Client: The target is the transcription antitermination protein NusB from Wohlfahrtiimonas: MSNKREFERMMWARRFALQGLYEWQVSQTQVDQIERSFAENPEFVKANTEAFSNLLRGSIRTQGQVNELITPLLDRPIEQLDLVERAVLWLGGFELLEHPEIPYKVVINESVNLAKKFGANQSYKFINGILDKVAEKVRIDYH

The starting design is an 80-residue minibinder: MKIDTSNPEIAVKQAEEALKEIEKSIKELPLSPSERKKLAKKNAEVYFELKETLDEFSDPNTRDTIIDLVESLKDELEKA

Predicted structure:
């Protein structure tokens, strides 16, 4: 499998995991049910489905750790963040914490891309700043 | 709702139809918390599909109107 194809399948996994995290926050839907609904989406074949599940469930599992890391960096309570932006932070934070095989600059760049596409105007600057500070704290490969 | 991302004009029309249905449901009767959560999930699906197709759509007036609608419904449904 080419590096470009694998990168694109991971991009789609992140994109769908972001939507799943947002749905989880707004709908009180159980994670299993969210995963089943994505399996019904014809576009889901574009994603690495194992990575999608790891990202979605991992982000939910590590949200407490990520909240502890980002809360001191926020100008408001984390409960007042936009839910798409908070989901981007949970997802990027999870990858920084538990996927050291992915360079931190890639994690941040992909998180910024999600914020540009799905977040509020200019939110990507906020996302970049927060995740760079998280990477500085948790990544051995930080420079 | 399935949005046809292969044709931006059709995708935007399908998104608009779905959003007006959600708006109508919010306004017709008081909604239970579970009903609001179901509508929030439907609105999320439209939100992400619309954002996926947005850069390909050429009519800025229609684009801005539909973005305003989906964002307004998002804000309303998140207040539950």
């Amino acid at each position: 499998m080419s590096n470009k194809r694998e990168f694109e399948r991971m991009m789609w996994a992140r994109r769908f995991a972001l939507q799943g995290l947002y749905e989880w926050q707004v709908s009180q839907t159980q994670v299993d049910q969210i995963e089943r609904s994505f399996a019904e989406n014809p576009e889901f074949v574009k994603a690495n489905t194992e990575a999608f599940s790891n990202l979605l469930r991992g982000s939910i599992r590590t949200q407490g750790q990520v909240n502890e890391l980002i809360t001191p960096l926020l100008d408001r309570p984390i409960e007042q963040l936009d839910l798409v932006e908070r989901a981007v932070l949970w997802l990027g934070g999870f990858e920084l914490l538990e996927h050291p095989e992915i360079p931190y600059k890639v994690v941040i760049n992909e998180s910024v891309n999600l914020a540009k596409k799905f977040g509020a105007n200019q939110s990507y600057k906020f996302i970049n700043g927060i995740l760079d500070k998280v990477a500085e704290k948790v990544r051995i490969d930080y420079h | 709702m399935k949005i046809d991302t292969s044709n931006p004009e059709i995708a935007v029309k399908q998104a608009e139809e779905a959003l007006k249905e959600i708006e109508k449901s919010i306004k017709e009767l008081p909604l239970s918390p579970s009903e609001r959560k179901k509508l929030a999930k439907k609105n999320a699906e439209v939100y992400f599909e619309l954002k996926e197709t947005l850069d390909e759509f050429s009519d800025p007036n229609t684009r801005d109107t539909i973005i305003d609608l989906v964002e307004s419904l998002k804000d309303e449904l998140e207040k539950a």

Where do they meet?

Consultant: At a mostly helical patch, though every structure and outcome here is computed rather than measured. On binder helix 2, F48 nestles among target R15, L18, Q19, Y22 and F118, while binder K41 and E52 form salt bridges with target E23 and R15, respectively. From helix 3, K74 pairs with target D82, and E78 hydrogen-bonds to target Y22.

Client: Tell me whether the first trial, P33→A + F48→L, affects binding.

Consultant: It seems to: predicted binding weakens sharply, and the binder cannot be placed reliably. Binder P33 has no steady target contact, so I suspect the loss of the F48 ring, though this pair cannot separate the two.

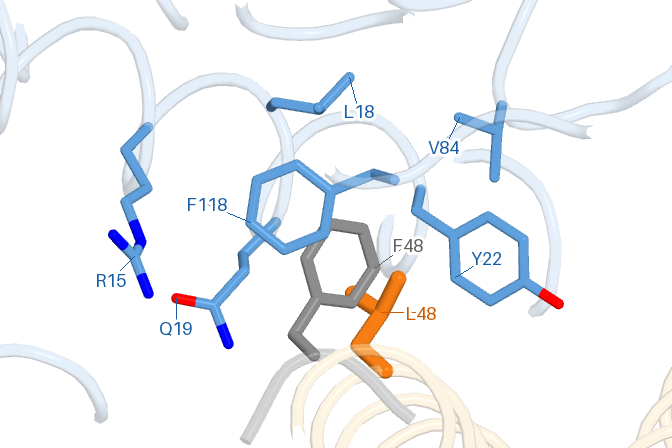
Binder F48→L beside target L18, Y22 and F118, with the old side chain gray, the new orange and target residues blue. These views use one predicted model apiece and draw its polar contacts as dashes; the text follows the consensus of the predictions, so the two can differ.

Client: What does K37→V + F48→Q do to affinity?

Consultant: Lowers it greatly in the prediction, leaving no dependable pose. Binder K37 originally lies against target S27 and Q28. Valine shortens that reach, and glutamine offers a polar amide to a largely hydrophobic pocket. Either could hurt.

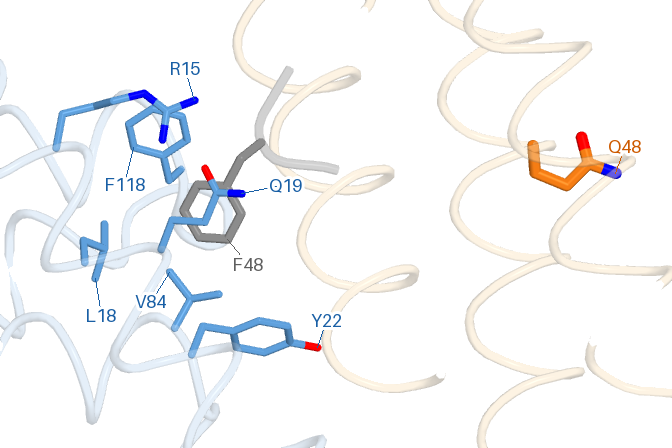
Binder F48→Q, overlaid on the earlier pose, near target L18, Y22 and F118.

Client: Categorise E52→L + E78→I: affinity-enhancing, affinity-reducing or affinity-neutral.

Consultant: Strongly affinity-reducing, as modelled. Binder L52 trades the salt bridge to target R15 for a backbone hydrogen bond to target K117. Binder I78 touches target V26 instead of hydrogen-bonding to target Y22. Hydrophobic contact apparently cannot replace these polar links, though each mutation's share is unknown.

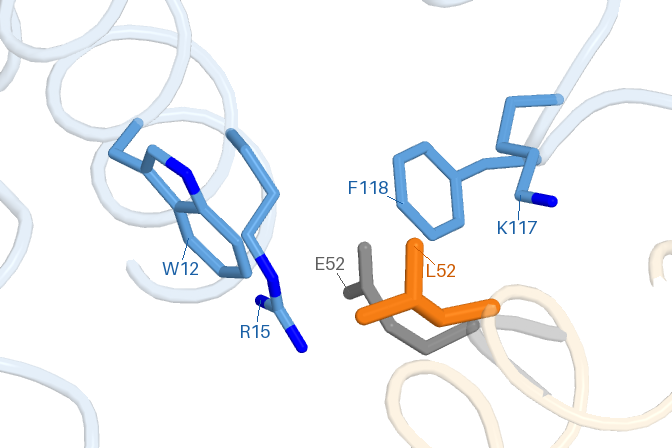
Binder E52→L near target W12, R15 and K117.

Client: Does K51→M make the association less stable?

Consultant: Yes, it is predicted to be less stable. Methionine keeps lysine's contact with target F118 and adds a backbone hydrogen bond to target K117. However, the binder shifts and loses some packing against target R15, Y22 and E23, which may outweigh that gain.

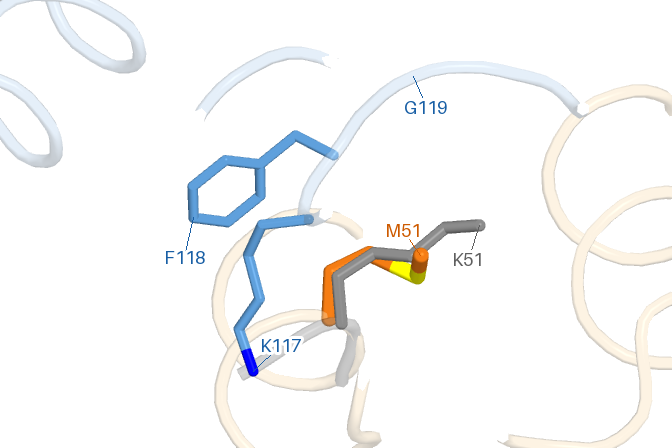
Binder K51→M beside target K117, F118 and G119.

Client: Tell me whether K37→R + Y47→L affects binding.

Consultant: It seems to: computed binding weakens. Binder R37 moves from target S27 and Q28 to T29 and Q33. Binder L47 meets target Y22, giving up tyrosine's packing against target V84 and hydrogen bond to the F118 backbone. Neither mutation can be blamed separately.

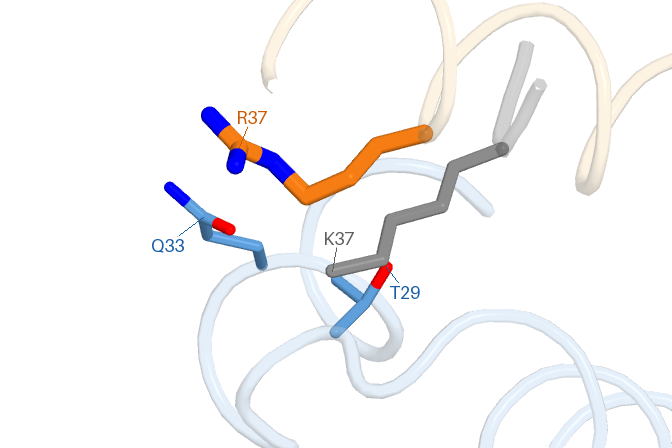
Binder K37→R near target T29 and Q33, with the old binder overlaid on the new pose.

Client: What does F48→L alone do to affinity?

Consultant: Lowers predicted affinity drastically, with no convincing complex. This mutation is therefore damaging even without P33→A. Leucine is hydrophobic too, so the pocket around target L18, Y22 and F118 probably needs phenylalanine's larger, flat ring.

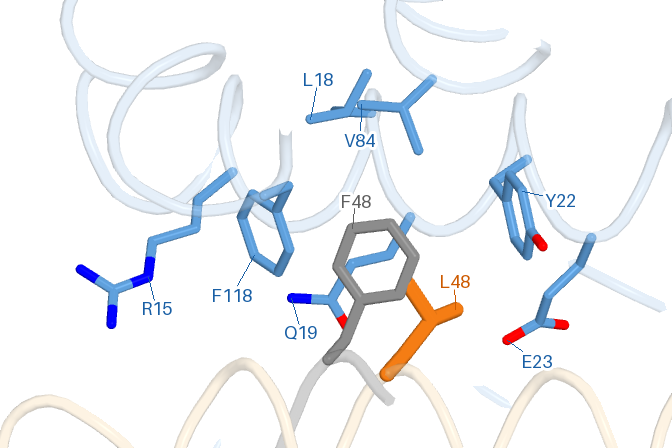
Binder F48→L among target R15, L18, Q19, Y22 and F118.

Client: How would you categorise K51→L?

Consultant: Strongly affinity-reducing, by prediction. Leucine still touches target F118, and binder R63 gains hydrogen bonds to the nearby target backbone. Meanwhile, binder K37, K41 and K74 lose packing, so the cost may lie elsewhere along the interface.

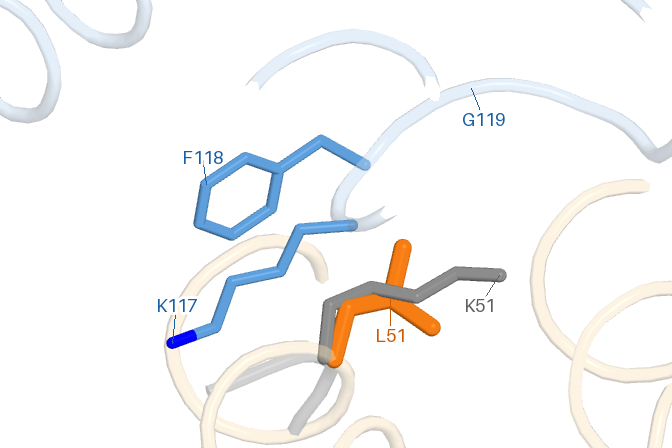
Binder K51→L beside target K117, F118 and G119.

Client: Does A44→G + E49→L make the association less stable?

Consultant: No, the modelled association becomes more stable, making this the best design so far. Binder G44 only grazes target Y22, where alanine rested, and L49 drops glutamate's faint contacts with target R15 and N41. Elsewhere, binder K41 reaches target S27, and binder K51 gains a backbone hydrogen bond to target K117. The helix may settle more comfortably, but neither mutation earns the credit alone. Both carry forward.

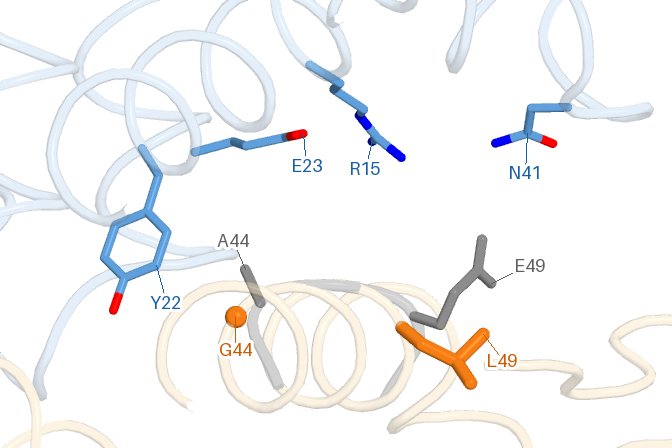
Binder A44→G + E49→L with target R15, Y22, E23 and N41.

Client: Tell me whether adding K74→Y affects binding.

Consultant: It seems to: predicted binding becomes much weaker. Tyrosine touches target L83 but gives up the salt bridge to target D82 and the packing against Y22. Binder E78 also loses its hydrogen bond to target Y22. Positive charge seems valuable here.

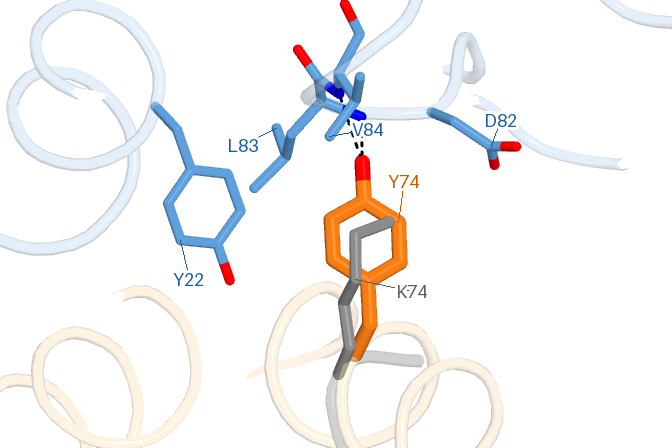
Binder K74→Y near target Y22, D82 and L83.

Client: What does F48→Y do to affinity?

Consultant: Lowers it steeply, as computed, and no reliable pose emerges. Tyrosine adds only a hydroxyl to the ring lying among target L18, Q19, Y22 and F118. That pocket may lack room or a hydrogen-bonding partner for it.

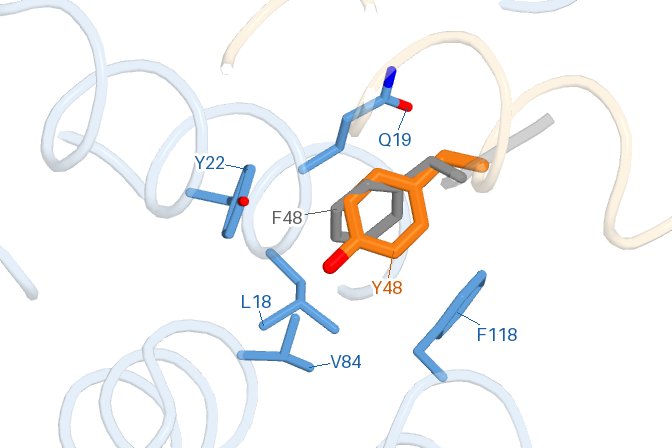
Binder F48→Y, overlaid on the earlier pose, among target L18, Q19, Y22 and F118.

Client: Categorise E52→G for me.

Consultant: Affinity-neutral in the prediction, so it is not kept. The binder loses its packing against target W12 and salt bridge to R15, but glycine makes a backbone hydrogen bond to that same arginine. The salt bridge appears dispensable here.

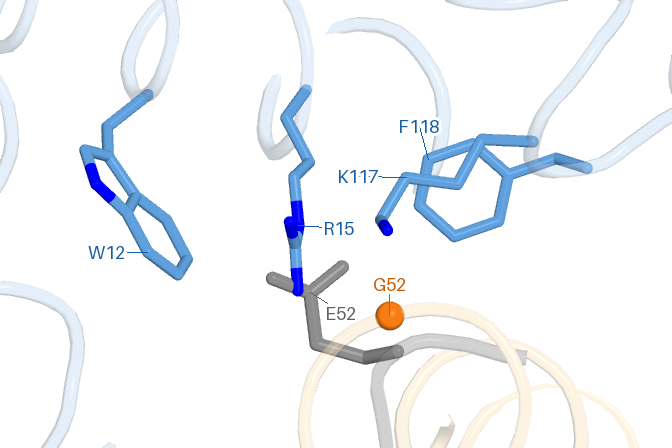
Binder E52→G near target W12, R15 and K117.

Client: Does K51→M + K74→Q make the association less stable?

Consultant: Yes, predicted stability falls. Binder M51 keeps lysine's contacts with target K117 and F118, but Q74 leaves target D82 and Y22 for V26 as the pose shifts. Losing the charge pair plausibly contributes, although K51→M also hurts the starting design by itself.

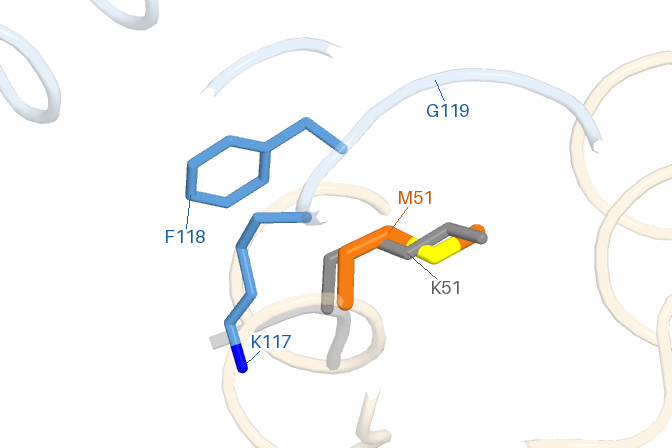
Binder K51→M with target K117, F118 and G119.

Client: Tell me whether E52→P affects binding.

Consultant: It seems to: modelled binding weakens. Proline rests against target R15 and F118 without a salt bridge. Since glycine loses that bridge harmlessly, the likelier problem is proline's disruption of helical backbone geometry.

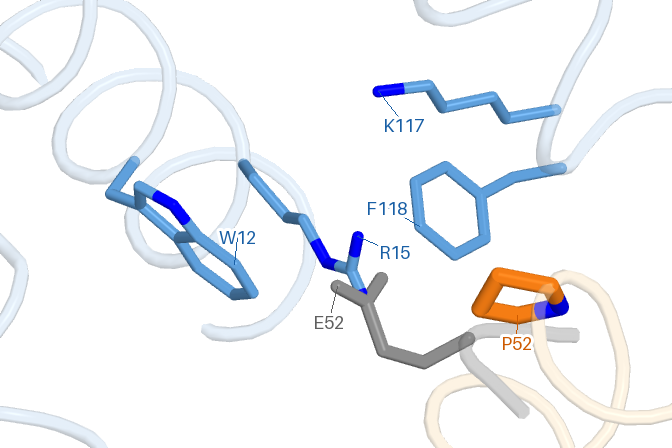
Binder E52→P near target W12, R15 and F118.

Client: What does Y47→K do to affinity?

Consultant: Raises predicted affinity, so it joins the best design so far. Tyrosine's contacts with target F118 give way to lysine packing against target Y22 and V84, presumably through its long hydrocarbon stem. The binder repositions and brings in helix 1: its K20 pairs with target D82, and its E23 hydrogen-bonds to target Y22. These gains seem to outweigh losses such as binder K41's salt bridge.

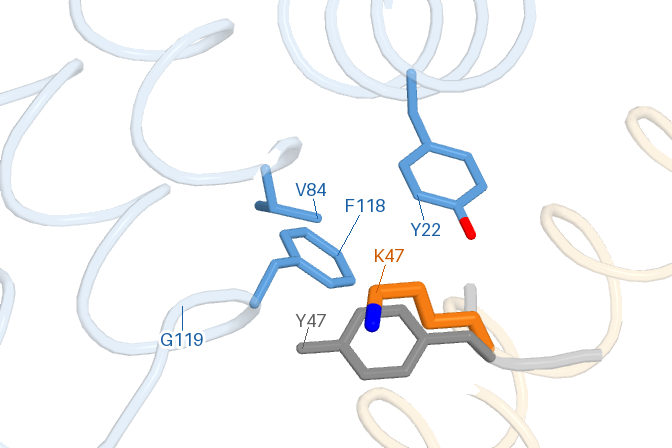
Binder Y47→K among target Y22, V84, F118 and G119.

Client: Which category fits K37→F?

Consultant: Severely affinity-reducing, by prediction, with no trustworthy placement. Binder K37 now sits against target T29, in polar surroundings that probably suit a flexible, charged side chain better than a rigid hydrophobic ring.

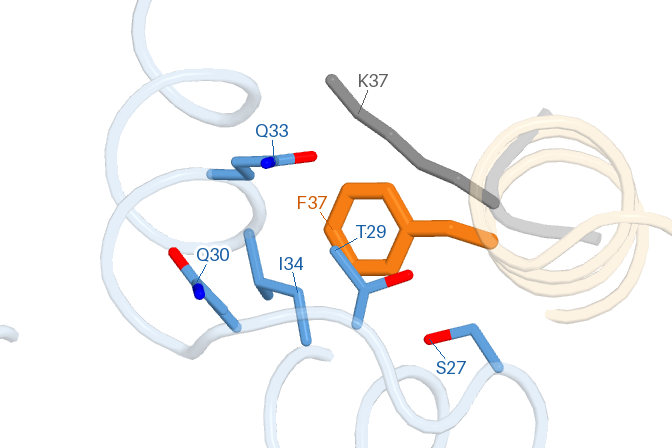
Binder K37→F, overlaid on the earlier pose, near target S27, T29 and Q33.

Client: Does K27→Q make the association less stable?

Consultant: No, computed stability is about the same, and binder K27 stays. Both side chains lean on target V26, suggesting that this contact does not need a charge.

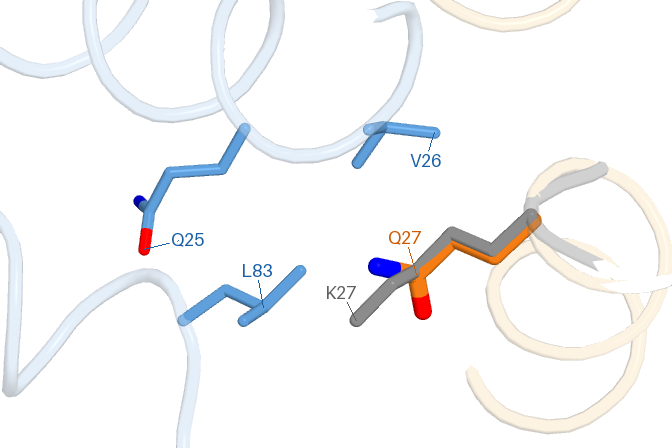
Binder K27→Q near target Q25, V26 and L83.

Client: Tell me whether E45→D affects binding.

Consultant: It seems to: predicted binding weakens greatly. Binder E45 only brushes target Q19, whereas D45 pairs with target K105 in a shifted pose, and binder K41 loses its hydrogen bond to target S37. A new salt bridge need not help if the binder moves to make it.

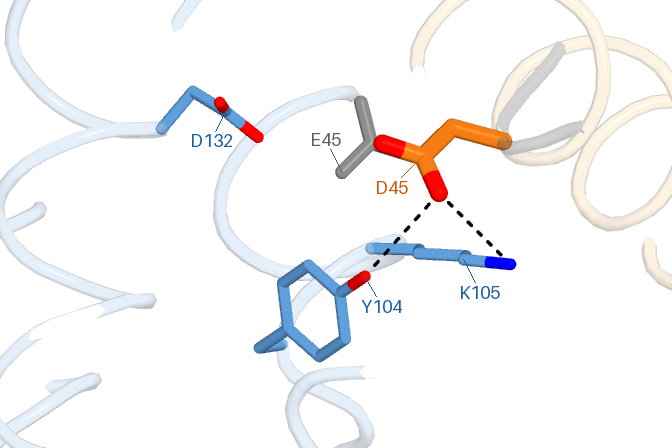
Binder E45→D near target Y104, K105 and D132, with the old binder overlaid on the new pose.

Client: What does K37→F + D64→N do to affinity?

Consultant: Lowers expected affinity sharply, again without a credible pose. Binder D64 has no lasting target contact, and neutralising it fails to rescue K37→F, which replaces the lysine beside target T29.

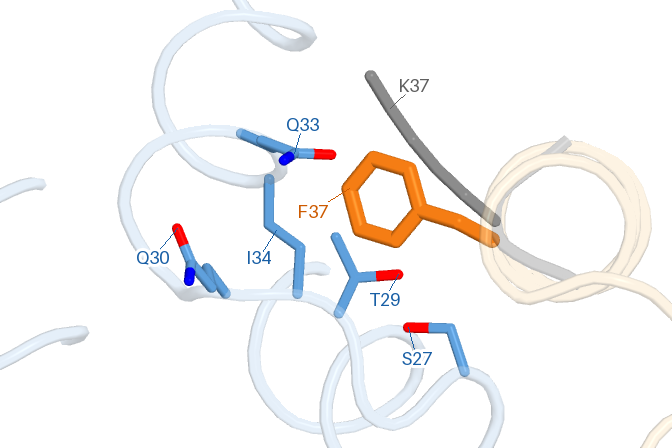
Binder K37→F, overlaid on the earlier pose, beside target T29, Q30 and Q33.

Client: Categorise E45→D + K51→M.

Consultant: Affinity-neutral, as modelled, so neither is kept. Binder D45 now hydrogen-bonds to target Q19, despite the nearby negative charge of target E23, and binder M51 preserves the contact with target F118. Each mutation hurts alone in an earlier trial, so context seems to matter, but the contacts do not clearly explain the recovery.

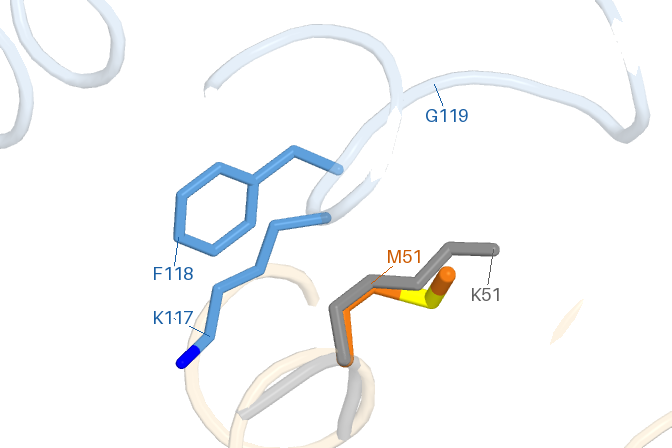
Binder K51→M next to target K117, F118 and G119.

Client: Which design is best overall?

Consultant: The one carrying A44→G + Y47→K + E49→L, predicted to bind far better than the start, with a confidently modelled interface: MKIDTSNPEIAVKQAEEALKEIEKSIKELPLSPSERKKLAKKNGEVKFLLKETLDEFSDPNTRDTIIDLVESLKDELEKA

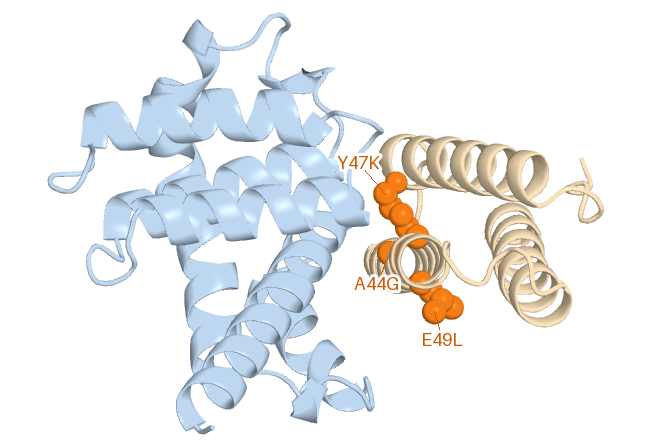
The final complex, with the target pale blue, the binder pale orange and side chains that differ from the start as orange spheres.

Client: So what does this target want from a binder?

Consultant: Above all, the predictions favor phenylalanine at binder position 48, against target L18, Y22 and F118. They also favor lysine at 47, across target Y22 and V84, with G44 and L49 supported only as a pair. Preferred poses give target D82 a lysine and target Y22 a hydrogen-bonding glutamate: binder K74 and E78 at first, binder K20 and E23 in the end.

Around that core, they favor keeping binder K37 by target T29, binder K51 against target F118, and binder E45. Binder position 27 tolerates glutamine, and 52 tolerates glycine in the earlier pose. Avoid replacing F48, putting phenylalanine at 37 or proline at 52, and trading polar partners for hydrophobic bulk. Judge each new contact against what the rest of the interface loses.